# Mutating a minibinder against a Fusobacterium ABC transporter protein

The target is a Fusobacterium protein annotated as a methionine ABC transporter ATP-binding protein, and the sequence used here may be just one domain of it. Its binding site spans helices and strands, with aromatic and aliphatic side chains interspersed with charged ones.

Target sequence: MKEKDFIKVYKEERNLKNLKEAQHRISTFWETVEEILQEDKKLVFKGWGIFEIKPVRAREYCDPRIKKIKKTLPKNKLVFRQGKILKENINVD

Starting design, a three-helix minibinder of 89 residues: GSKNAEDNLDLFKDLAGVALKRAKSKEEKKEVADVVADMFAKRMVKIFEKILEKFGPIDKKQKEEIKAAGKTLKKAFKEPFESMADELS

A model of the two together, with the target as the first chain:
């Protein structure tokens, strides 16, 4: 099943006016997920899991060319933690 | 639409449910759940890459880690989507 097939089925199931309306609702969902993760760094799908963007600490190293301590740039990584419905939960209230 | 995370999970479950509801046999439910989990994981990977790139260029190692996370996400969500298909049938 392709995404466009899914959009058509969603339109029919929800009696939407046209495919663009169905596409818009699906796109709005994904945009909202992106906004939450970007703003809060944490997206909770209650019971299913938690998506987090966690910082990777800057690290110090010596650059032999200039004989000076430097730091790596801070970076972020993605972490997914399964919730109680999937498996044992380690980060849920 | 709502920007609340819980409302958006319900919308996603509703979206996935449309495809899962049409699967009748146990084998069809597994196949559709795999497709839905794959679509979900691929979309999450795309979002993660986009967000991480806002903090600076991502290197090949980070891209590999994100792709591996996508595979983990697909595996983690396959069973819940199979269970959802059973509940909808």
């Amino acid at each position: 099943m392709k995404e466009k097939d899914f959009i058509k089925v969603y339109k029919e199931e929800r009696n939407l006016k046209n495919l663009k309306e169905a596409q818009h609702r699906i796109s709005t969902f994904w945009e909202t997920v992106e906004e939450i993760l970007q703003e809060d760094k944490k997206l909770v799908f209650k019971g299913w899991g938690i998506f987090e963007i966690k910082p990777v600490r800057a690290r110090e190293y010596c650059d032999p060319r200039i004989k000076k301590i430097k730091k790596t740039l801070p970076k972020n990584k993605l972490v997914f933690r399964q919730g109680k419905i999937l498996k044992e939960n380690i980060n849920v209230d | 639409g709502s920007k609340n995370a819980e409302d958006n999970l319900d919308l996603f479950k509703d979206l996935a449910g449309v495809a899962l509801k049409r699967a009748k046999s146990k084998e069809e439910k597994k196949e559709v759940a795999d497709v839905v989990a794959d679509m979900f994981a691929k979309r999450m990977v795309k979002i993660f890459e986009k967000i991480l790139e806002k903090f600076g260029p991502i290197d090949k190692k980070q891209k590999e880690e994100i792709k591996a996370a996508g595979k983990t996400l697909k595996k983690a969500f396959k069973e819940p989507f199979e269970s959802m298909a059973d509940e909808l049938s």

All structures and binding effects described here are computed, and none is measured. Mutations always refer to the binder, and each variant is built on the best design so far, called the current lead.

## 1. L9→K

Status of L9→K: predicted affinity about the same as the starting design's. In helix 1, L9 rests against target F45, whereas lysine only grazes target F45 and K46. Elsewhere, binder R43 gains a salt bridge to target E3 while some packing is lost, so gains and losses may cancel. The starting design remains the lead.

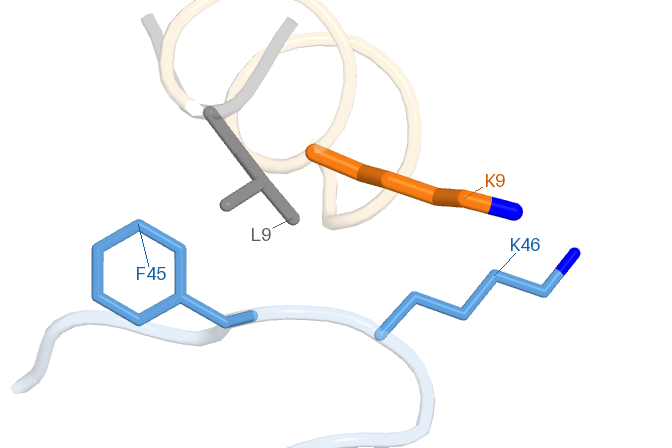
L9→K beside target F45 and K46, with the old side chain in gray, the new one in orange and target residues in blue. Throughout, dashed lines are the polar contacts of just the one model drawn; the text follows the consensus of the predictions, so the two can differ.

## 2. V18→A + K50→R

Next to the current lead, the V18→A + K50→R variant is predicted to bind better. In helix 1, alanine keeps valine's contacts with target Y10 and E13 but no longer reaches V9. In helix 2, arginine preserves the salt bridge to target E34, without lysine's packing against it.

Binder D14 gains a backbone hydrogen bond to target R14, perhaps because the smaller alanine lets helix 1 settle differently. Neither mutation can take the credit alone, and both are carried forward.

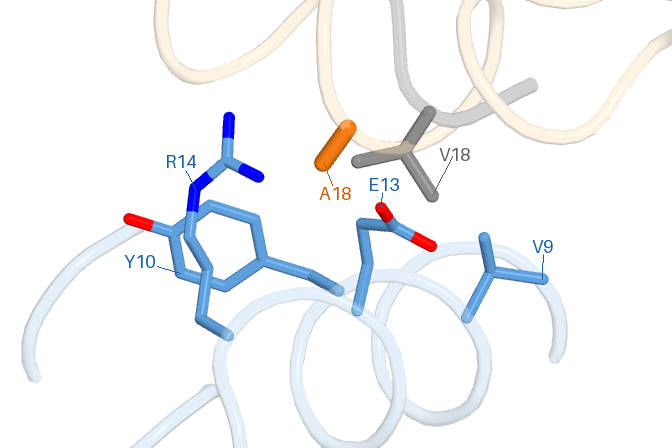
V18→A with target V9, Y10, E13 and R14.

## 3. D14→N

The thing to know about D14→N is that it weakens the modelled interaction. From helix 1, D14 forms a salt bridge and a backbone hydrogen bond with target R14, plus a hydrogen bond to target Y10. Asparagine retains only a glancing contact with R14. The two side chains are similar in size, so the missing charge is the likely cause. D14 stays.

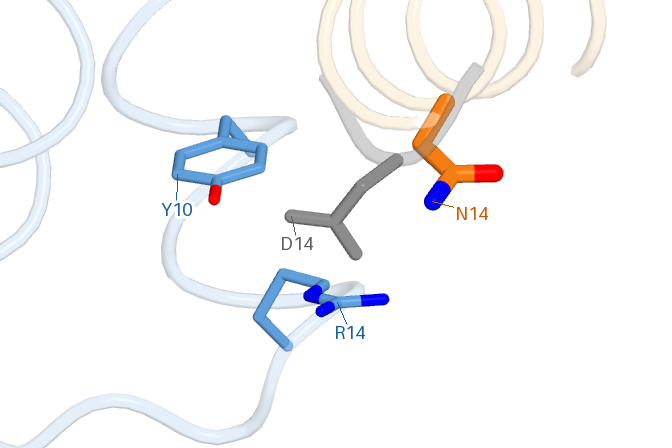
D14→N with target Y10 and R14.

## 4. I51→M

In silico, the I51→M variant's affinity declines relative to the current lead. I51, in helix 2, nestles among target E34, L37, Q38 and I53. Methionine keeps all but E34, and binder I66 also leaves target V92. A flexible, unbranched chain may fill this spot less snugly than isoleucine. The mutation is dropped.

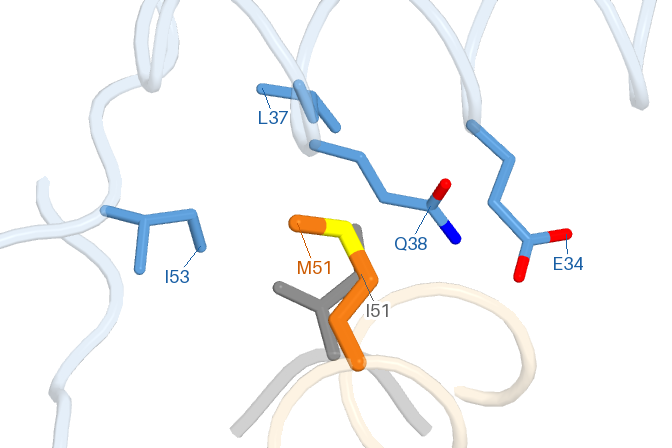
I51→M with target E34, L37, Q38 and I53.

## 5. A5→V + R43→D + I66→V

Status of A5→V + R43→D + I66→V: predicted affinity greatly diminished. In the lead, loop residue A5 touches target V44, R43 in helix 2 lies against target W30, and I66 in helix 3 meets target V92. The variant cannot be placed reliably on the target, so its contacts are unknown. A short acid beside tryptophan is a plausible liability, but its effect is not isolated. None of these mutations is kept.

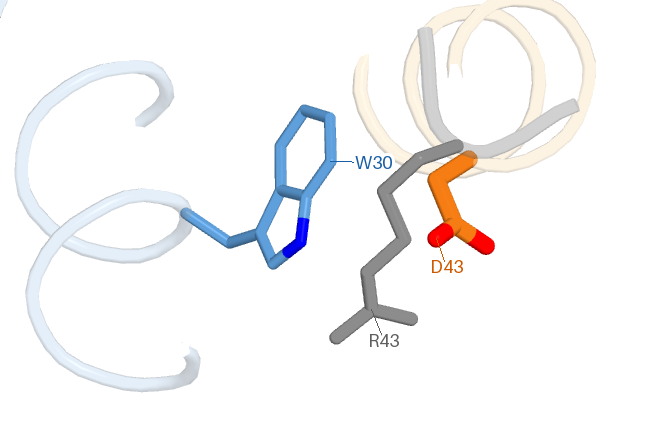
R43→D with target W30.

## 6. F40→K + L52→V + L73→M

Next to the current lead, F40→K + L52→V + L73→M is expected to bind far worse. The original residues all provide packing: in helix 2, F40 on target W30 and L52 on target N76, and in helix 3, L73 on target F51 and I90. No trustworthy complex emerges for the variant. Putting a charge into an aromatic contact could be costly, though the other mutations may contribute. The lead is unchanged.

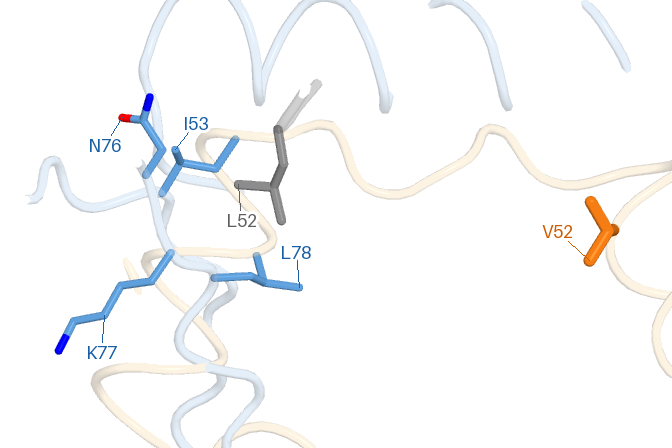
L52→V with target I53, N76, K77 and L78, the variant overlaid on the earlier design's pose.

## 7. N4→T + E65→K + F81→Y

The thing to know about N4→T + E65→K + F81→Y is that it sharply weakens predicted binding. Loop position 4 has no stable target contact either way. In helix 3, K65 leans on target D93, which E65 only brushed, and Y81 keeps phenylalanine's contact with target W48.

These local changes do not explain so large a drop. Farther away, binder D14 loses its hydrogen bonds to target Y10 and R14, which cannot be traced to any one mutation. The set is discarded.

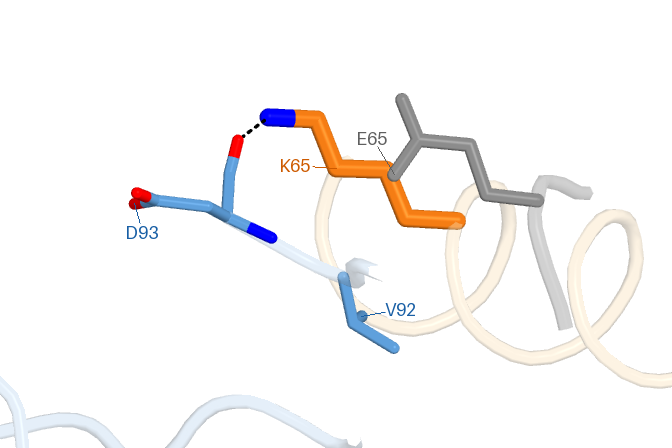
E65→K with target V92 and D93.

## 8. P80→I

In silico, P80→I improves affinity over the current lead. P80, in helix 3, touches target W48 and I85, while isoleucine touches only W48. The binder shifts, however: its D7 now packs against target K46 and hydrogen-bonds to that residue's backbone, and its N8 pairs backbone to backbone with target V44. Binder E6 gives up a salt bridge to target K46.

Proline disrupts helical hydrogen bonding, so replacing it may let the whole binder seat better. I80 is carried forward.

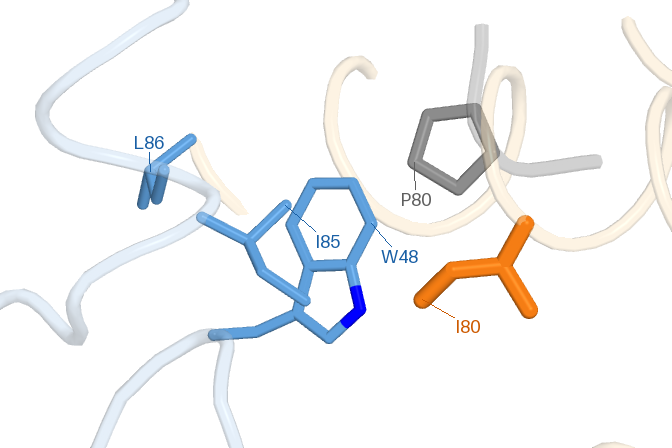
P80→I with target W48, I85 and L86.

## 9. G17→E

Status of G17→E: computed affinity diminished versus the current lead. G17, in helix 1, has no lasting target contact, and glutamate adds a salt bridge to target R14. But the binder moves, separating its D7 from target K46 and its N8 from target L43. The new ion pair apparently fails to repay those losses. G17 stays.

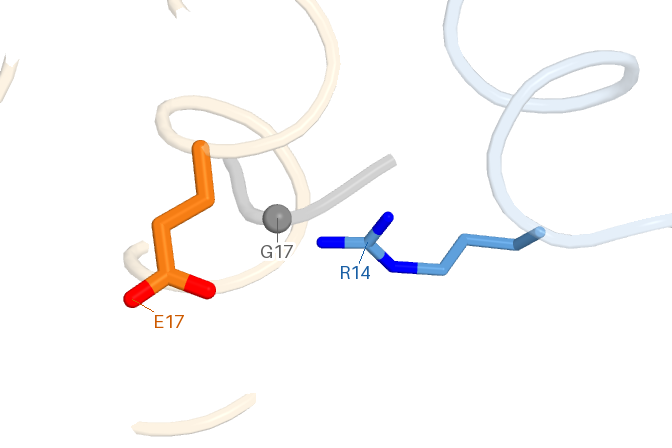
G17→E with target R14.

## 10. L9→H + F12→W + A69→M

Next to the current lead, L9→H + F12→W + A69→M is predicted to bind far worse. In helix 1, H9 keeps leucine's contact with target F45. Binder F12 sits among target F29, W30, V33, L43 and F45, whereas tryptophan reaches F29, F45 and W48. In helix 3, A69 rests on target F51, but methionine only skims target L78.

The pose shifts and binder D7 leaves target K46. The larger side chains may not fit, although the blame cannot be divided. None is retained.

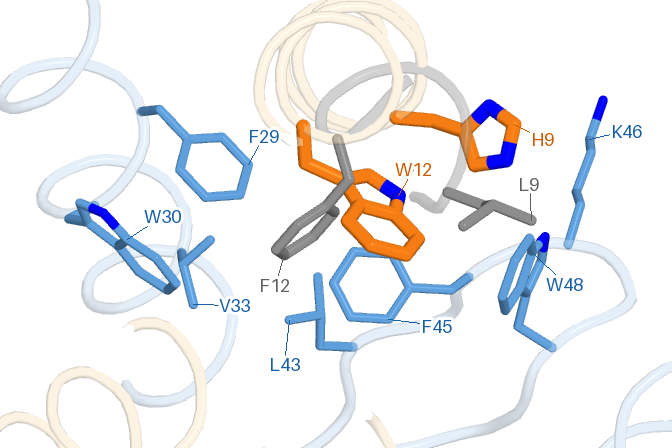
F12→W and L9→H with target F29, W30, V33, L43, F45, K46 and W48.

## 11. D14→Y

The thing to know about D14→Y is that it greatly weakens the modelled interaction. Tyrosine trades the salt bridge and backbone hydrogen bond with target R14 for a hydrogen bond to target E13. The binder repositions, losing its D7 contacts with target K46 and its N8 backbone pairing with target V44. Together with D14→N, this suggests that negative charge matters here, with extra bulk perhaps adding to the penalty. D14 stays.

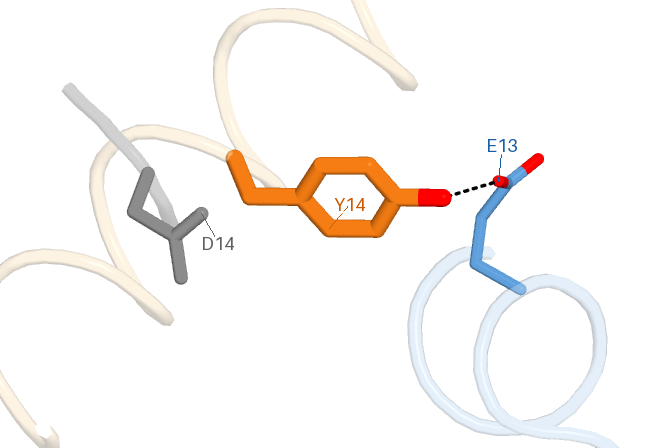
D14→Y with target E13, the old binder overlaid on the new pose.

## 12. D7→K + N8→A + R50→K

In silico, affinity declines with D7→K + N8→A + R50→K. Loop residue D7 and helix 1 residue N8 hydrogen-bond to the target backbone at K46 and V44, respectively. Their replacements make only faint contacts, K7 with target T28 and A8 with target F29, T32, I36 and F45. Binder F12 also withdraws from target W30, V33 and L43.

K50 still forms a salt bridge with target E34, which points toward positions 7 and 8 without proving them responsible. The lead stands.

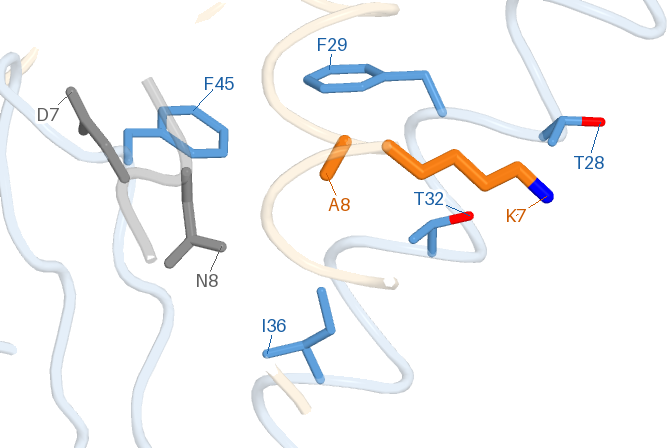
N8→A and D7→K with target T28, F29, T32, I36 and F45, the old binder overlaid on the new pose.

## 13. L73→Y

Status of L73→Y: predicted affinity diminished versus the current lead. From helix 3, leucine presses against target F45 and F51, while tyrosine meets target L78 instead. Binder F48 picks up contacts, but binder F40 loses target F6 and binder M44 loses target V33. The larger, more polar ring probably fits poorly in leucine's place. L73 is kept.

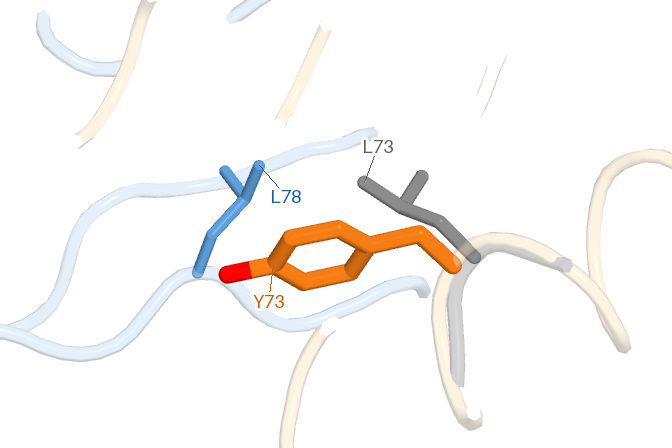
L73→Y with target L78, the old binder overlaid on the new pose.

## 14. F48→M

Next to the current lead, F48→M is expected to bind far worse. F48, in helix 2, spans target L37, F51 and L78, and methionine reaches only L78. The hydrogen bond from binder D7 and the backbone pairing of binder N8 disappear too. The broad, rigid ring seems to brace the interface in a way that a flexible chain cannot. F48 stays.

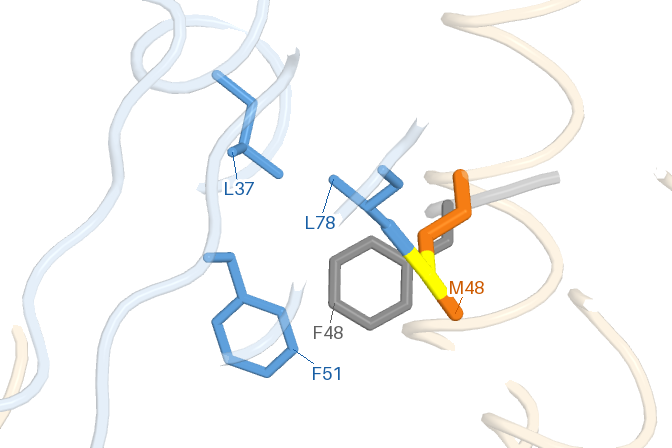
F48→M with target L37, F51 and L78.

## 15. V35→E + M44→L + F55→V

The thing to know about V35→E + M44→L + F55→V is that it strengthens predicted binding. All three sit in helix 2. E35 keeps valine's packing against target M1 and adds a hydrogen bond to its backbone. L44 retains target W30 but gives up V33 and L43. V55 only lightly contacts target P74, K75 and N76, where F55 lay against P74 and K75.

The new hydrogen bond may help, but with less packing the contacts do not fully explain the gain. The mutations are carried forward together.

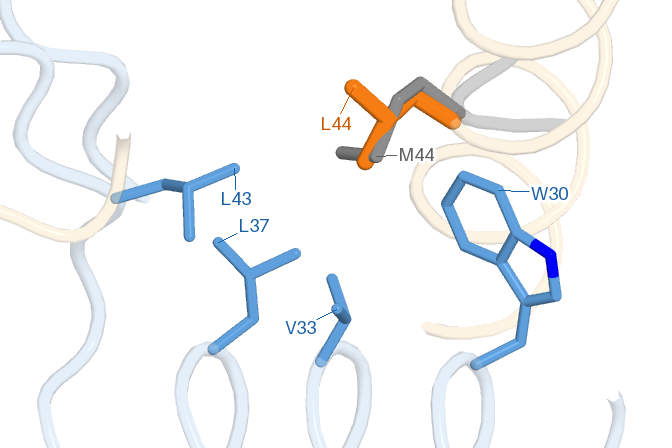
M44→L with target W30, V33, L37 and L43.

## 16. A76→M

In silico, A76→M improves affinity over the current lead. In helix 3, alanine touches only target W48, while methionine reaches both W48 and F45. Binder L15 also gains contact with target W30. The longer nonpolar chain plausibly fills space beside the aromatic rings. M76 is kept.

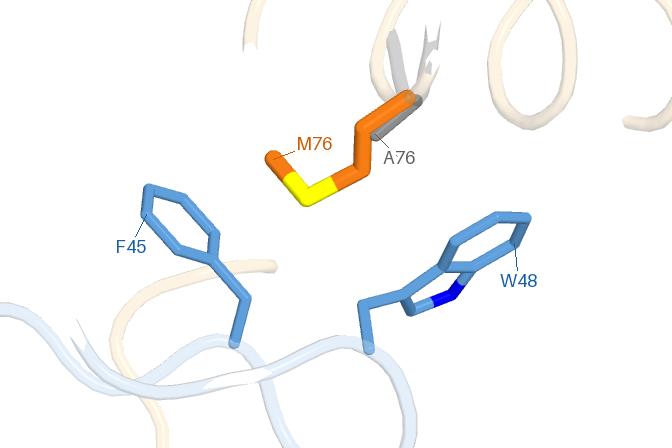
A76→M with target F45 and W48.

## The best design

The best design carries V18→A + V35→E + M44→L + K50→R + F55→V + A76→M + P80→I. It is predicted to bind far better than the starting design, and its interface is modelled with confidence.

Final sequence: GSKNAEDNLDLFKDLAGAALKRAKSKEEKKEVADEVADMFAKRLVKIFERILEKVGPIDKKQKEEIKAAGKTLKKMFKEIFESMADELS

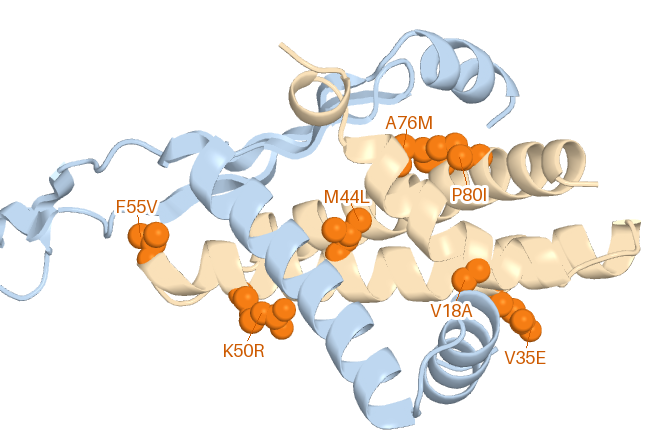
The final complex, with the target in pale blue, the binder in pale orange and side chains that differ from the start as orange spheres.

## What this target wants from a binder

The predictions favor closely fitted nonpolar side chains over the target's aromatic surface. Binder F12, L15, F40 and L44 cover the region around target F6, F29 and W30. Near target L37, an aromatic ring at binder position 48 and a branched isoleucine at 51 each outperform methionine. Facing target F45, W48 and F51, helix 3 does best with leucine at 73, methionine at 76 and isoleucine rather than proline at 80.

Polar contacts complete the favored interface. The clearest is binder D14 opposite target R14. Binder D7 and N8 hold the target backbone at K46 and V44, and losing these bonds repeatedly accompanies weaker predicted binding. Lysine or arginine at binder position 50 pairs with target E34.

The predictions argue against neutral residues at binder position 14, tyrosine at 73 and glutamate at 17, whose salt bridge comes with losses elsewhere. Lysine at 40, aspartate at 43 and extra bulk at 12 or 69 are also suspect, although they appear only in combination with other mutations.